The target is the Cu(I)-responsive transcriptional regulator from Pseudomonadota.

Target sequence: MNIGQAASASGTSAKKIRYYESIDLIPSRGRTDGGYRVYADKDIYILRFIRQARDVGFPIETIRLLLALWQDRDRASADVKALALQHIRELEGRLKELRAMRDTLVYLAEHCAGDDRPSCPILDELAR

Starting minibinder: NKKKRKKLIKLKFKLLRQQNEFLDYFDEILEKIEDTDEEKSEKVFQEMVKTYKIFKRKLKKLEKKLQ

Computed backbone of the complex, before any changes:
């Protein structure tokens, strides 16, 4: 199938399909005599896997490891669980950082009058 | 030499982190590129491929030094 058909079937944009091919996240299967890229049905399953993994925030290089494990008939489910637990810890860290950033701005906004005066606790803190 | 090997391992992890950040960043950028700007998006795409190849080459050299 061509790239347009692969994009439609996978829910992944043609630009992303080209990107994933260029970084060897999906295999390059060559081109037709007219120069159009070729994709197999298996590539659609791989693209859907990548999309779902990106939706939960997995980094590209973690997805490369997950794809290898998915295609490995002798894989241990513990190896997949370890990657997921590592990613969960990273997500928890990001949540904590985002909460701290939000709480800082809430505090600064509560201590700013929001009027025409030049005095600004928000700017004073950022300039420190 | 254990000291030189430790320094090379630190450099390898730094390059891997930079490559991983680049790959994720470009994946996010691709959602913002308009199809109507196909010439510009192709130029950006080619620069991405070039950058990725540079990371791969540097990491391959470090792997050889660590063998």
């Amino acid at each position: 199938m061509n790239i347009g058909q692969a994009a439609s079937a996978s829910g992944t944009s043609a630009k992303k399909i080209r990107y994933y091919e260029s970084i060897d996240l999906i295999p390059s299967r060559g081109r037709t005599d007219g120069g159009y890229r070729v994709y197999a049905d298996k590539d659609i399953y791989i693209l859907r896997f990548i999309r779902q993994a990106r939706d939960v925030g997995f980094p590209i290089e973690t997805i490369r490891l997950l794809l290898a494990l998915w295609q490995d008939r002798d894989r241990a489910s513990a190896d997949v669980k370890a990657l997921a637990l590592q990613h969960i810890r990273e997500l928890e860290g990001r949540l904590k950082e985002l909460r701290a950033m939000r709480d800082t701005l809430v505090y600064l906004a509560e201590h700013c009058a929001g009027d025409d005066r030049p005095s600004c606790p928000i700017l004073d803190e950022l300039a420190r | 030499n254990k000291k030189k090997r430790k320094k090379l391992i630190k450099l390898k992890f730094k390059l891997l982190r930079q490559q991983n950040e680049f790959l994720d960043y470009f994946d996010e950028i691709l959602e913002k590129i308009e199809d109507t700007d196909e010439e510009k998006s192709e130029k950006v795409f080619q620069e991405m491929v070039k950058t990725y190849k540079i990371f791969k080459r540097k990491l391959k050299k470090l792997e050889k030094k660590l063998q």

All structures and effects described here come from a prediction model, and real binding may differ.

## Trial 1

Is it true that N20K and L23F would favor binding over the starting design, our first template? No, predicted binding falls sharply, and no reliable pose emerges. In the template, binder Asn20 rests against target Glu61, while binder Leu23 nestles among target Tyr19, Ile23, Ile60 and Glu61. A rigid ring may fit that mostly hydrophobic patch poorly, though either change could be responsible.

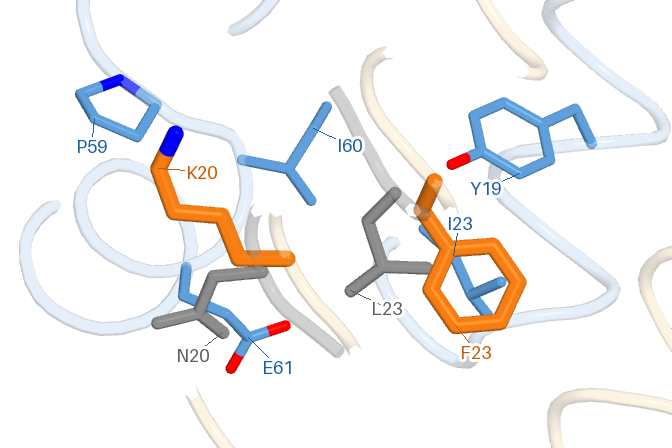
L23F and N20K laid onto the template's pose, with old side chains gray, new ones orange, and target Tyr19, Ile23, Pro59, Ile60 and Glu61 blue. The close-ups each come from a single predicted structure, whose polar contacts are dashed; only those that persist from model to model count as bonds in the text.

## Trial 2

With F26M and D27Y, is predicted binding increased, decreased or unchanged? Decreased. Binder Met26 leans on target Tyr19 as the phenylalanine did. Binder Tyr27 still touches target Lys16 and Arg54, but lacks the negative charge with which Asp27 formed salt bridges to them, a likely cost.

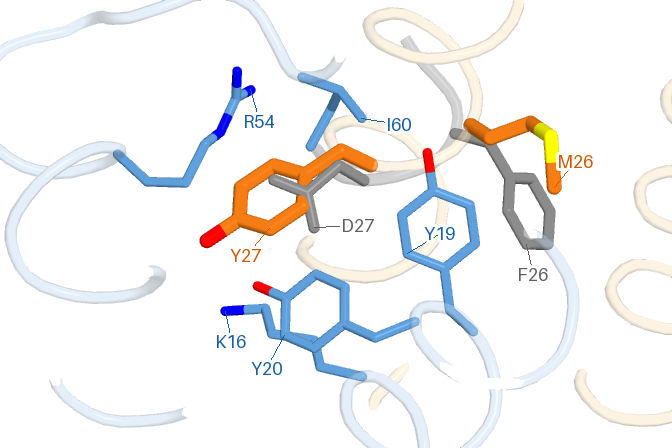
D27Y and F26M beside target Lys16, Tyr19, Tyr20, Arg54 and Ile60.

## Trial 3

Are F26Y and D27Q bad news for binding? Yes, it is expected to suffer badly, and the model cannot place the binder with confidence. Glutamine can make hydrogen bonds but is neutral, so binder position 27 again has no charge to offer target Lys16 and Arg54.

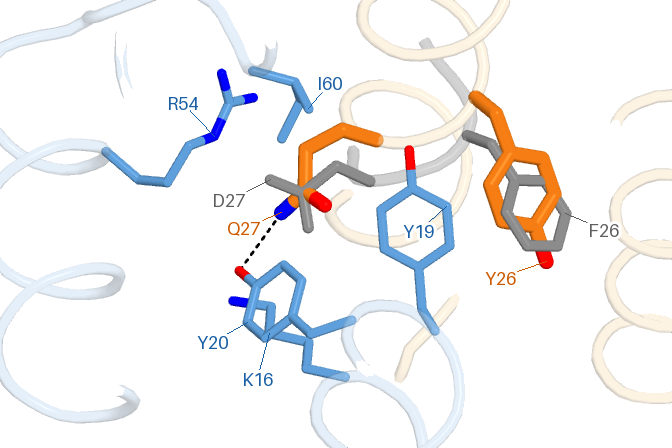
D27Q and F26Y near target Lys16, Tyr19, Tyr20, Arg54 and Ile60.

## Trial 4

Do D27G and E28T strengthen or weaken the modelled complex? They weaken it greatly, leaving no trustworthy pose. Binder Glu28 only grazed target Arg54, so suspicion falls on Gly27, which removes a well-connected side chain and may also loosen the first helix.

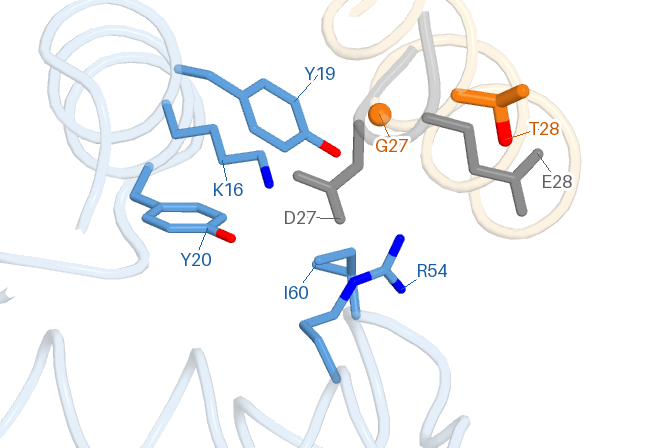
D27G and E28T with target Lys16, Tyr19, Tyr20, Arg54 and Ile60.

## Trial 5

Would D24Q and L30V favor binding? No, they are predicted to disfavor it. Binder Asp24 paired with target Arg54, touched Pro59 and hydrogen-bonded to the Ile60 backbone, whereas Gln24 holds no lasting contact. The shorter binder Val30 keeps target Tyr19 but lets go of Lys15 and Lys16. Either loss could matter.

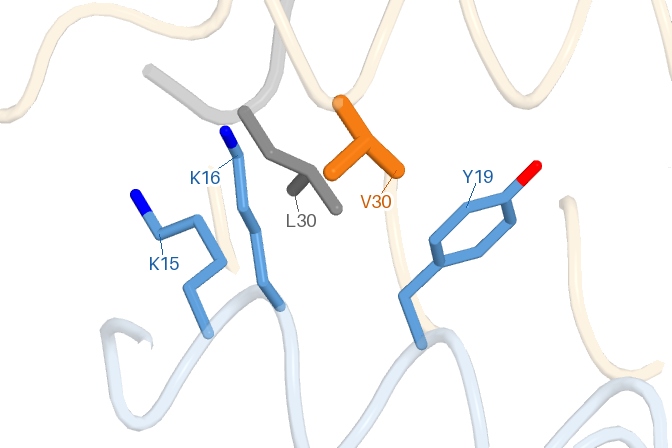
L30V beside target Lys15, Lys16 and Tyr19.

## Trial 6

Do D24E and D35Y raise predicted binding, lower it or leave it unchanged? They raise it, and this variant becomes the template. Binder Glu24 keeps the charge and the contacts with target Arg54, Pro59 and Ile60. Tyr35, in the binder's loop, gives up a salt bridge to target Lys15, and binder Asp27 loses its hydrogen bond to target Tyr20. The contacts do not explain the gain.

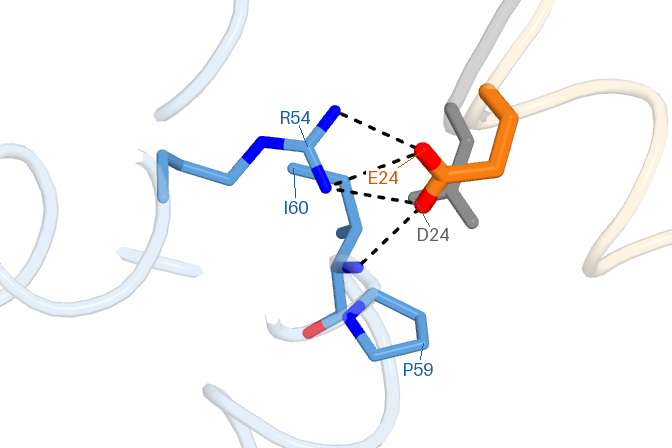
D24E beside target Arg54, Pro59 and Ile60.

## Trial 7

Do L23Y and L30V spell trouble for binding? Yes, the predicted loss is large, with no dependable pose. Binder Leu30 lay against target Lys16 and Tyr19, and valine offers less reach. Since an earlier variant with Val30 still docked, the bulky ring at binder position 23, facing target Tyr19 and Ile60, seems the likelier problem.

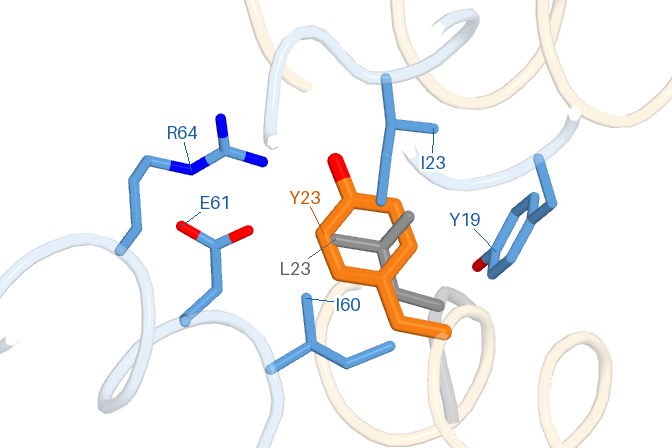
L23Y among target Tyr19, Ile23, Ile60, Glu61 and Arg64.

## Trial 8

Is the modelled complex stronger or weaker with Q19M and E24D? Neither: it fares about the same, and the template stays. Binder Gln19 only brushed target Glu61, and Met19 finds no regular partner. Binder Asp24 repeats the contacts of Glu24 with target Arg54, Pro59 and Ile60. Either acid seems to serve, hinting that the earlier gain owes more to Tyr35.

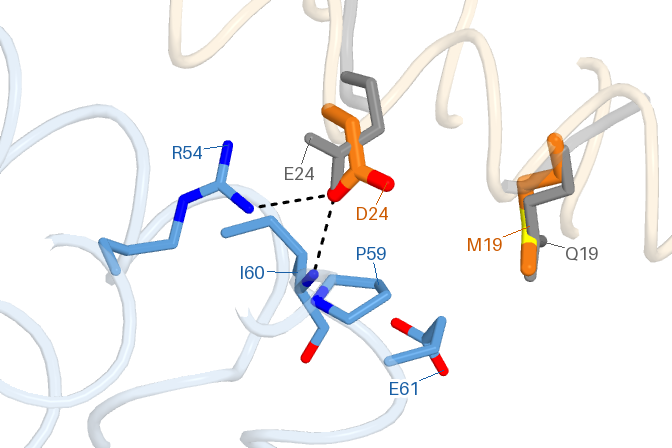
E24D and Q19M near target Arg54, Pro59, Ile60 and Glu61.

## Trial 9

Is it true that D27G and E42K would help binding? No, predicted binding drops steeply and the pose becomes uncertain. Glycine removes the salt bridges from binder Asp27 to target Lys16 and Arg54. On the binder's second helix, Glu42 paired with target Arg18, which a lysine would probably repel.

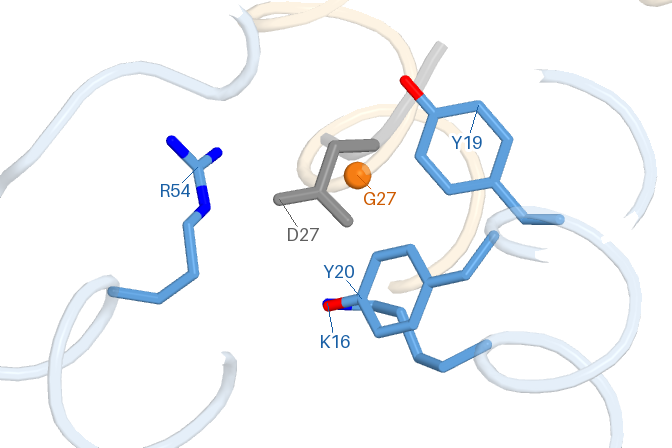
D27G laid onto the template's pose, with target Lys16, Tyr19, Tyr20 and Arg54.

## Trial 10

Under F26Y and D27E, does expected binding go up, go down or hold level? It goes up, and both changes enter the template. Binder Tyr26 stays against target Tyr19. Binder Glu27 keeps the salt bridge to target Arg54 and regains the hydrogen bond to Tyr20, though it now merely rests against Lys16. Binder Gln19 and Asn20 also gain hydrogen bonds around target Glu61.

Tyr26 fared badly alongside Gln27, which is about the size of glutamate. That suggests the charge at position 27 matters, although the two trials used different templates.

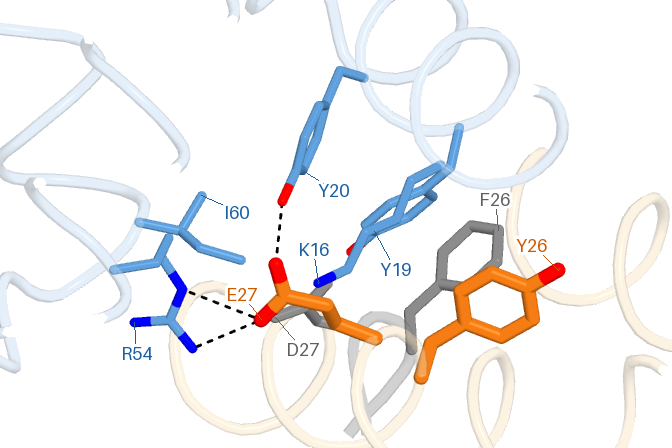
D27E and F26Y beside target Lys16, Tyr19, Tyr20, Arg54 and Ile60.

## Trial 11

Are S41T and E42K unwelcome news for binding? Yes, it is predicted to suffer heavily, and no convincing pose is found. Binder Ser41 had no consistent target contact, and threonine is a modest substitution. The charge reversal at binder position 42, opposite target Arg18, is the more plausible cause.

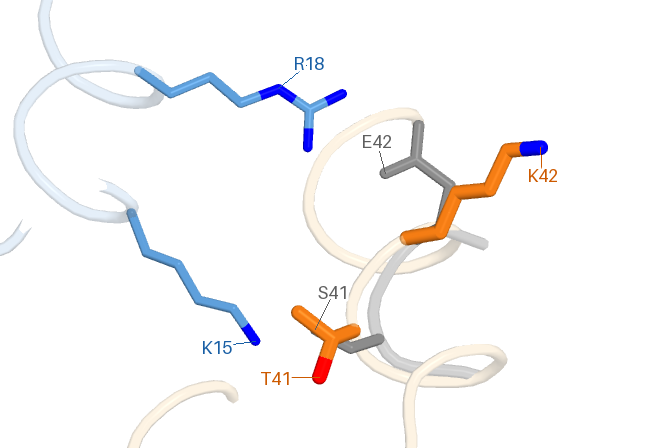
E42K and S41T laid onto the template's pose, with target Lys15 and Arg18.

## Trial 12

Do F22T and F45Y tighten or loosen the predicted complex? They tighten it, and both are carried forward. Binder position 22 has no persistent target contact before or after. Binder Phe45 lay against target Arg18 and Ser22, while Tyr45 lies against Lys15, Arg18 and Tyr19, where a ring with a polar tip may suit the charged surroundings.

The pose also shifts. Binder Phe13 meets target Glu90 and binder Leu16 meets target Pro59 and Glu61, while the hydrogen bonds from binder Gln19 and Asn20 disappear. Neither change can be credited alone.

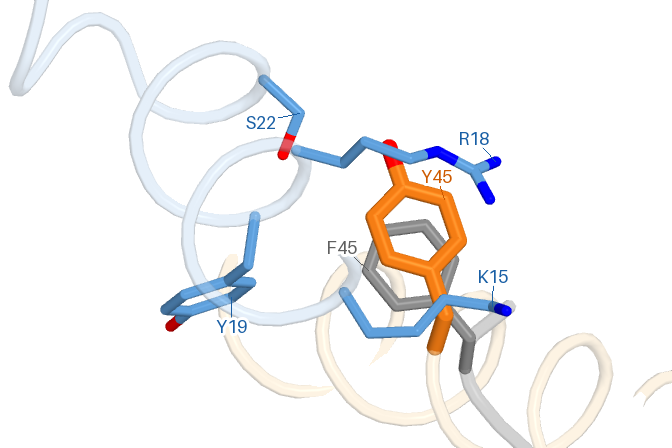
F45Y with target Lys15, Arg18, Tyr19 and Ser22, the old binder laid onto the new pose.

## Trial 13

Would L16V and E34Q work in favor of binding? No, they are expected to work strongly against it, and the pose moves. Binder Val16 loses target Pro59 and only skims Glu61. In the binder's loop, Glu34 hydrogen-bonded to target Ser13 and the backbone of Ala14 and Lys15, contacts that Gln34 does not keep. Those backbone groups sit at the start of a helix, a site that generally favors a negative charge.

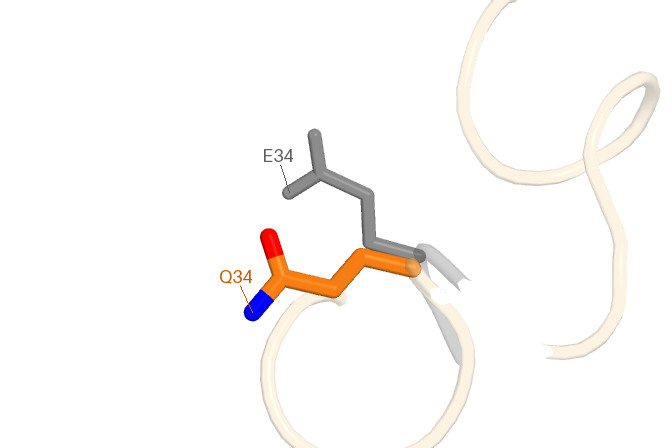
E34Q, with the old binder laid onto the new pose and no target residues drawn.

## Trial 14

With E34R and L59Y, is computed binding higher, lower or the same? Much lower, with no credible pose. Binder Leu59 had only marginal contact with target Glu61. Binder Arg34 brings a positive charge to the site near target Ser13 and Lys15 that held an acid, which probably hurts, though Tyr59 may contribute.

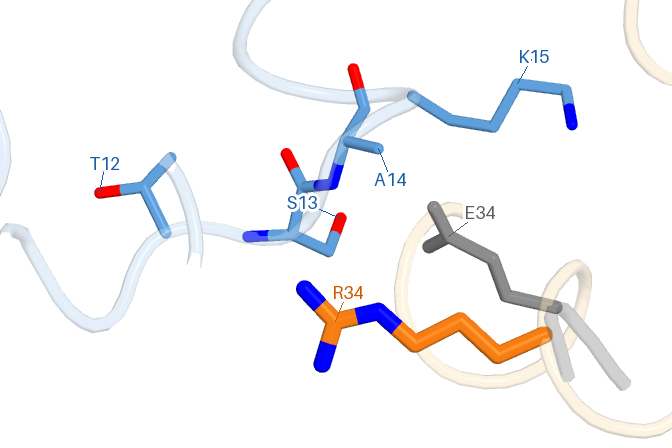
E34R laid onto the template's pose, with target Thr12, Ser13, Ala14 and Lys15.

## Trial 15

Should Q19I and L59R worry us? Yes, predicted binding suffers severely, and the binder has no settled placement. Binder Gln19 and Leu59 only grazed target Tyr19 and Glu61, respectively, so lost contacts explain little. Leu59 might help hold the binder's own helices together, but that is conjecture.

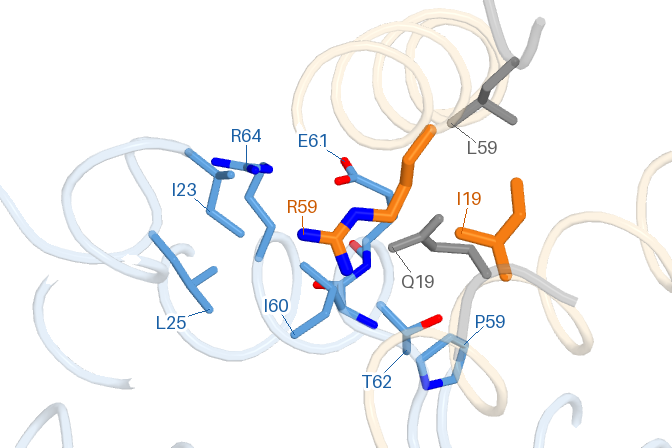
Q19I and L59R laid onto the template's pose, with target Ile23, Leu25, Pro59, Ile60, Glu61, Thr62 and Arg64.

## Trial 16

Do L23M and K56R strengthen or weaken the modelled complex? They weaken it considerably. Binder Arg56 keeps the lysine's salt bridge to target Glu61 and now touches the like-charged Arg64. Binder Met23 makes only glancing contact with target Tyr19, Arg54 and Ile60, where leucine sat firmly. With the aromatic variants, this suggests that leucine's compact, branched shape matters.

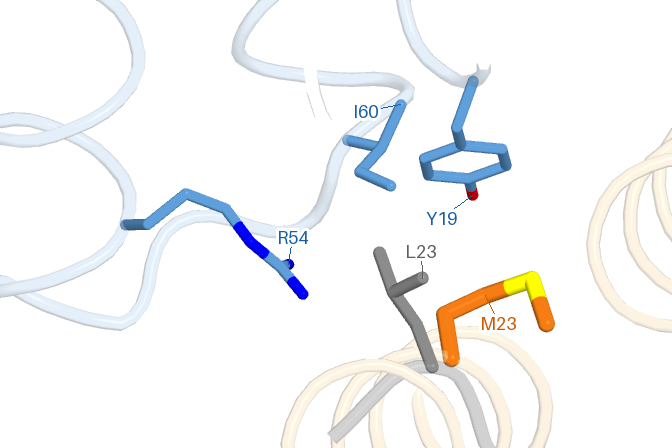
L23M beside target Tyr19, Arg54 and Ile60.

## Trial 17

Is it true that L30D and E34H would favor binding? No, they are predicted to disfavor it, so the template stands. Binder Asp30 turns leucine's contact with target Lys15 into a salt bridge, but binder Glu38 loses its own bridge to that lysine. Binder His34 drops the hydrogen bonds to target Ser13, Ala14 and Lys15, a loss the new pairing apparently cannot offset.

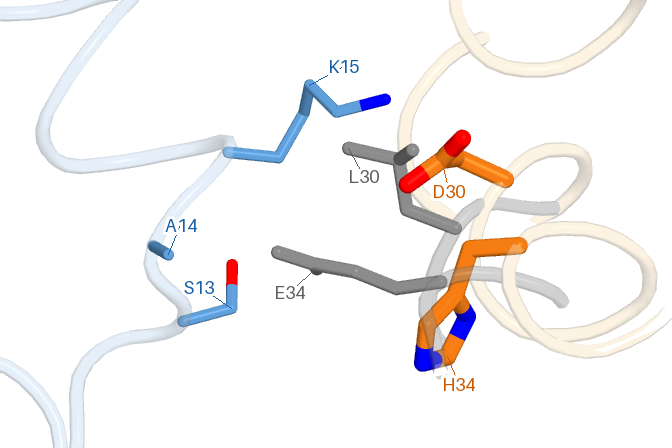
E34H and L30D near target Ser13, Ala14 and Lys15.

## What the target wants

The best design comes from trial 12 and carries F22T, D24E, F26Y, D27E, D35Y and F45Y. It is predicted to bind far better than the start, with a confidently modelled interface.

Final sequence: NKKKRKKLIKLKFKLLRQQNETLEYYEEILEKIEYTDEEKSEKVYQEMVKTYKIFKRKLKKLEKKLQ

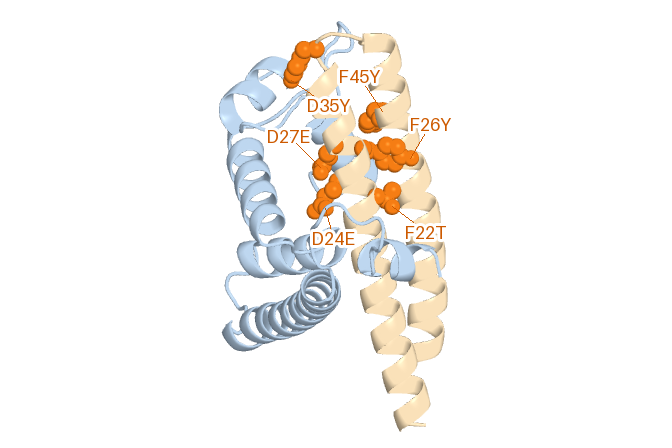
The whole final complex, with the target pale blue, the binder pale orange and side chains that differ from the start as orange spheres.

The predictions favor acids facing the target's basic residues: binder Glu27 against target Lys16 and Arg54, binder Glu42 against target Arg18, and binder Glu34 at the helix start around target Ser13 to Lys15. Either acid works at binder position 24 in the earlier pose, though it is not among the final contacts.

They also favor close hydrophobic packing. Binder Leu23 sits against target Tyr19 and Ile60, and binder Tyr45, Met48 and Tyr52 gather around the same Tyr19. Binder Leu16 covers target Pro59, and binder Leu30 rests on target Lys15.

In the binder, the predictions discourage neutral residues at 27, neutral or positive ones at 34, lysine at 42, rings or methionine at 23, and shortening Leu16 or Leu30. Replacing Leu59 also looks risky despite its slight contact. Because every change was tried with a partner, these preferences are inferences, firmest where several variants agree.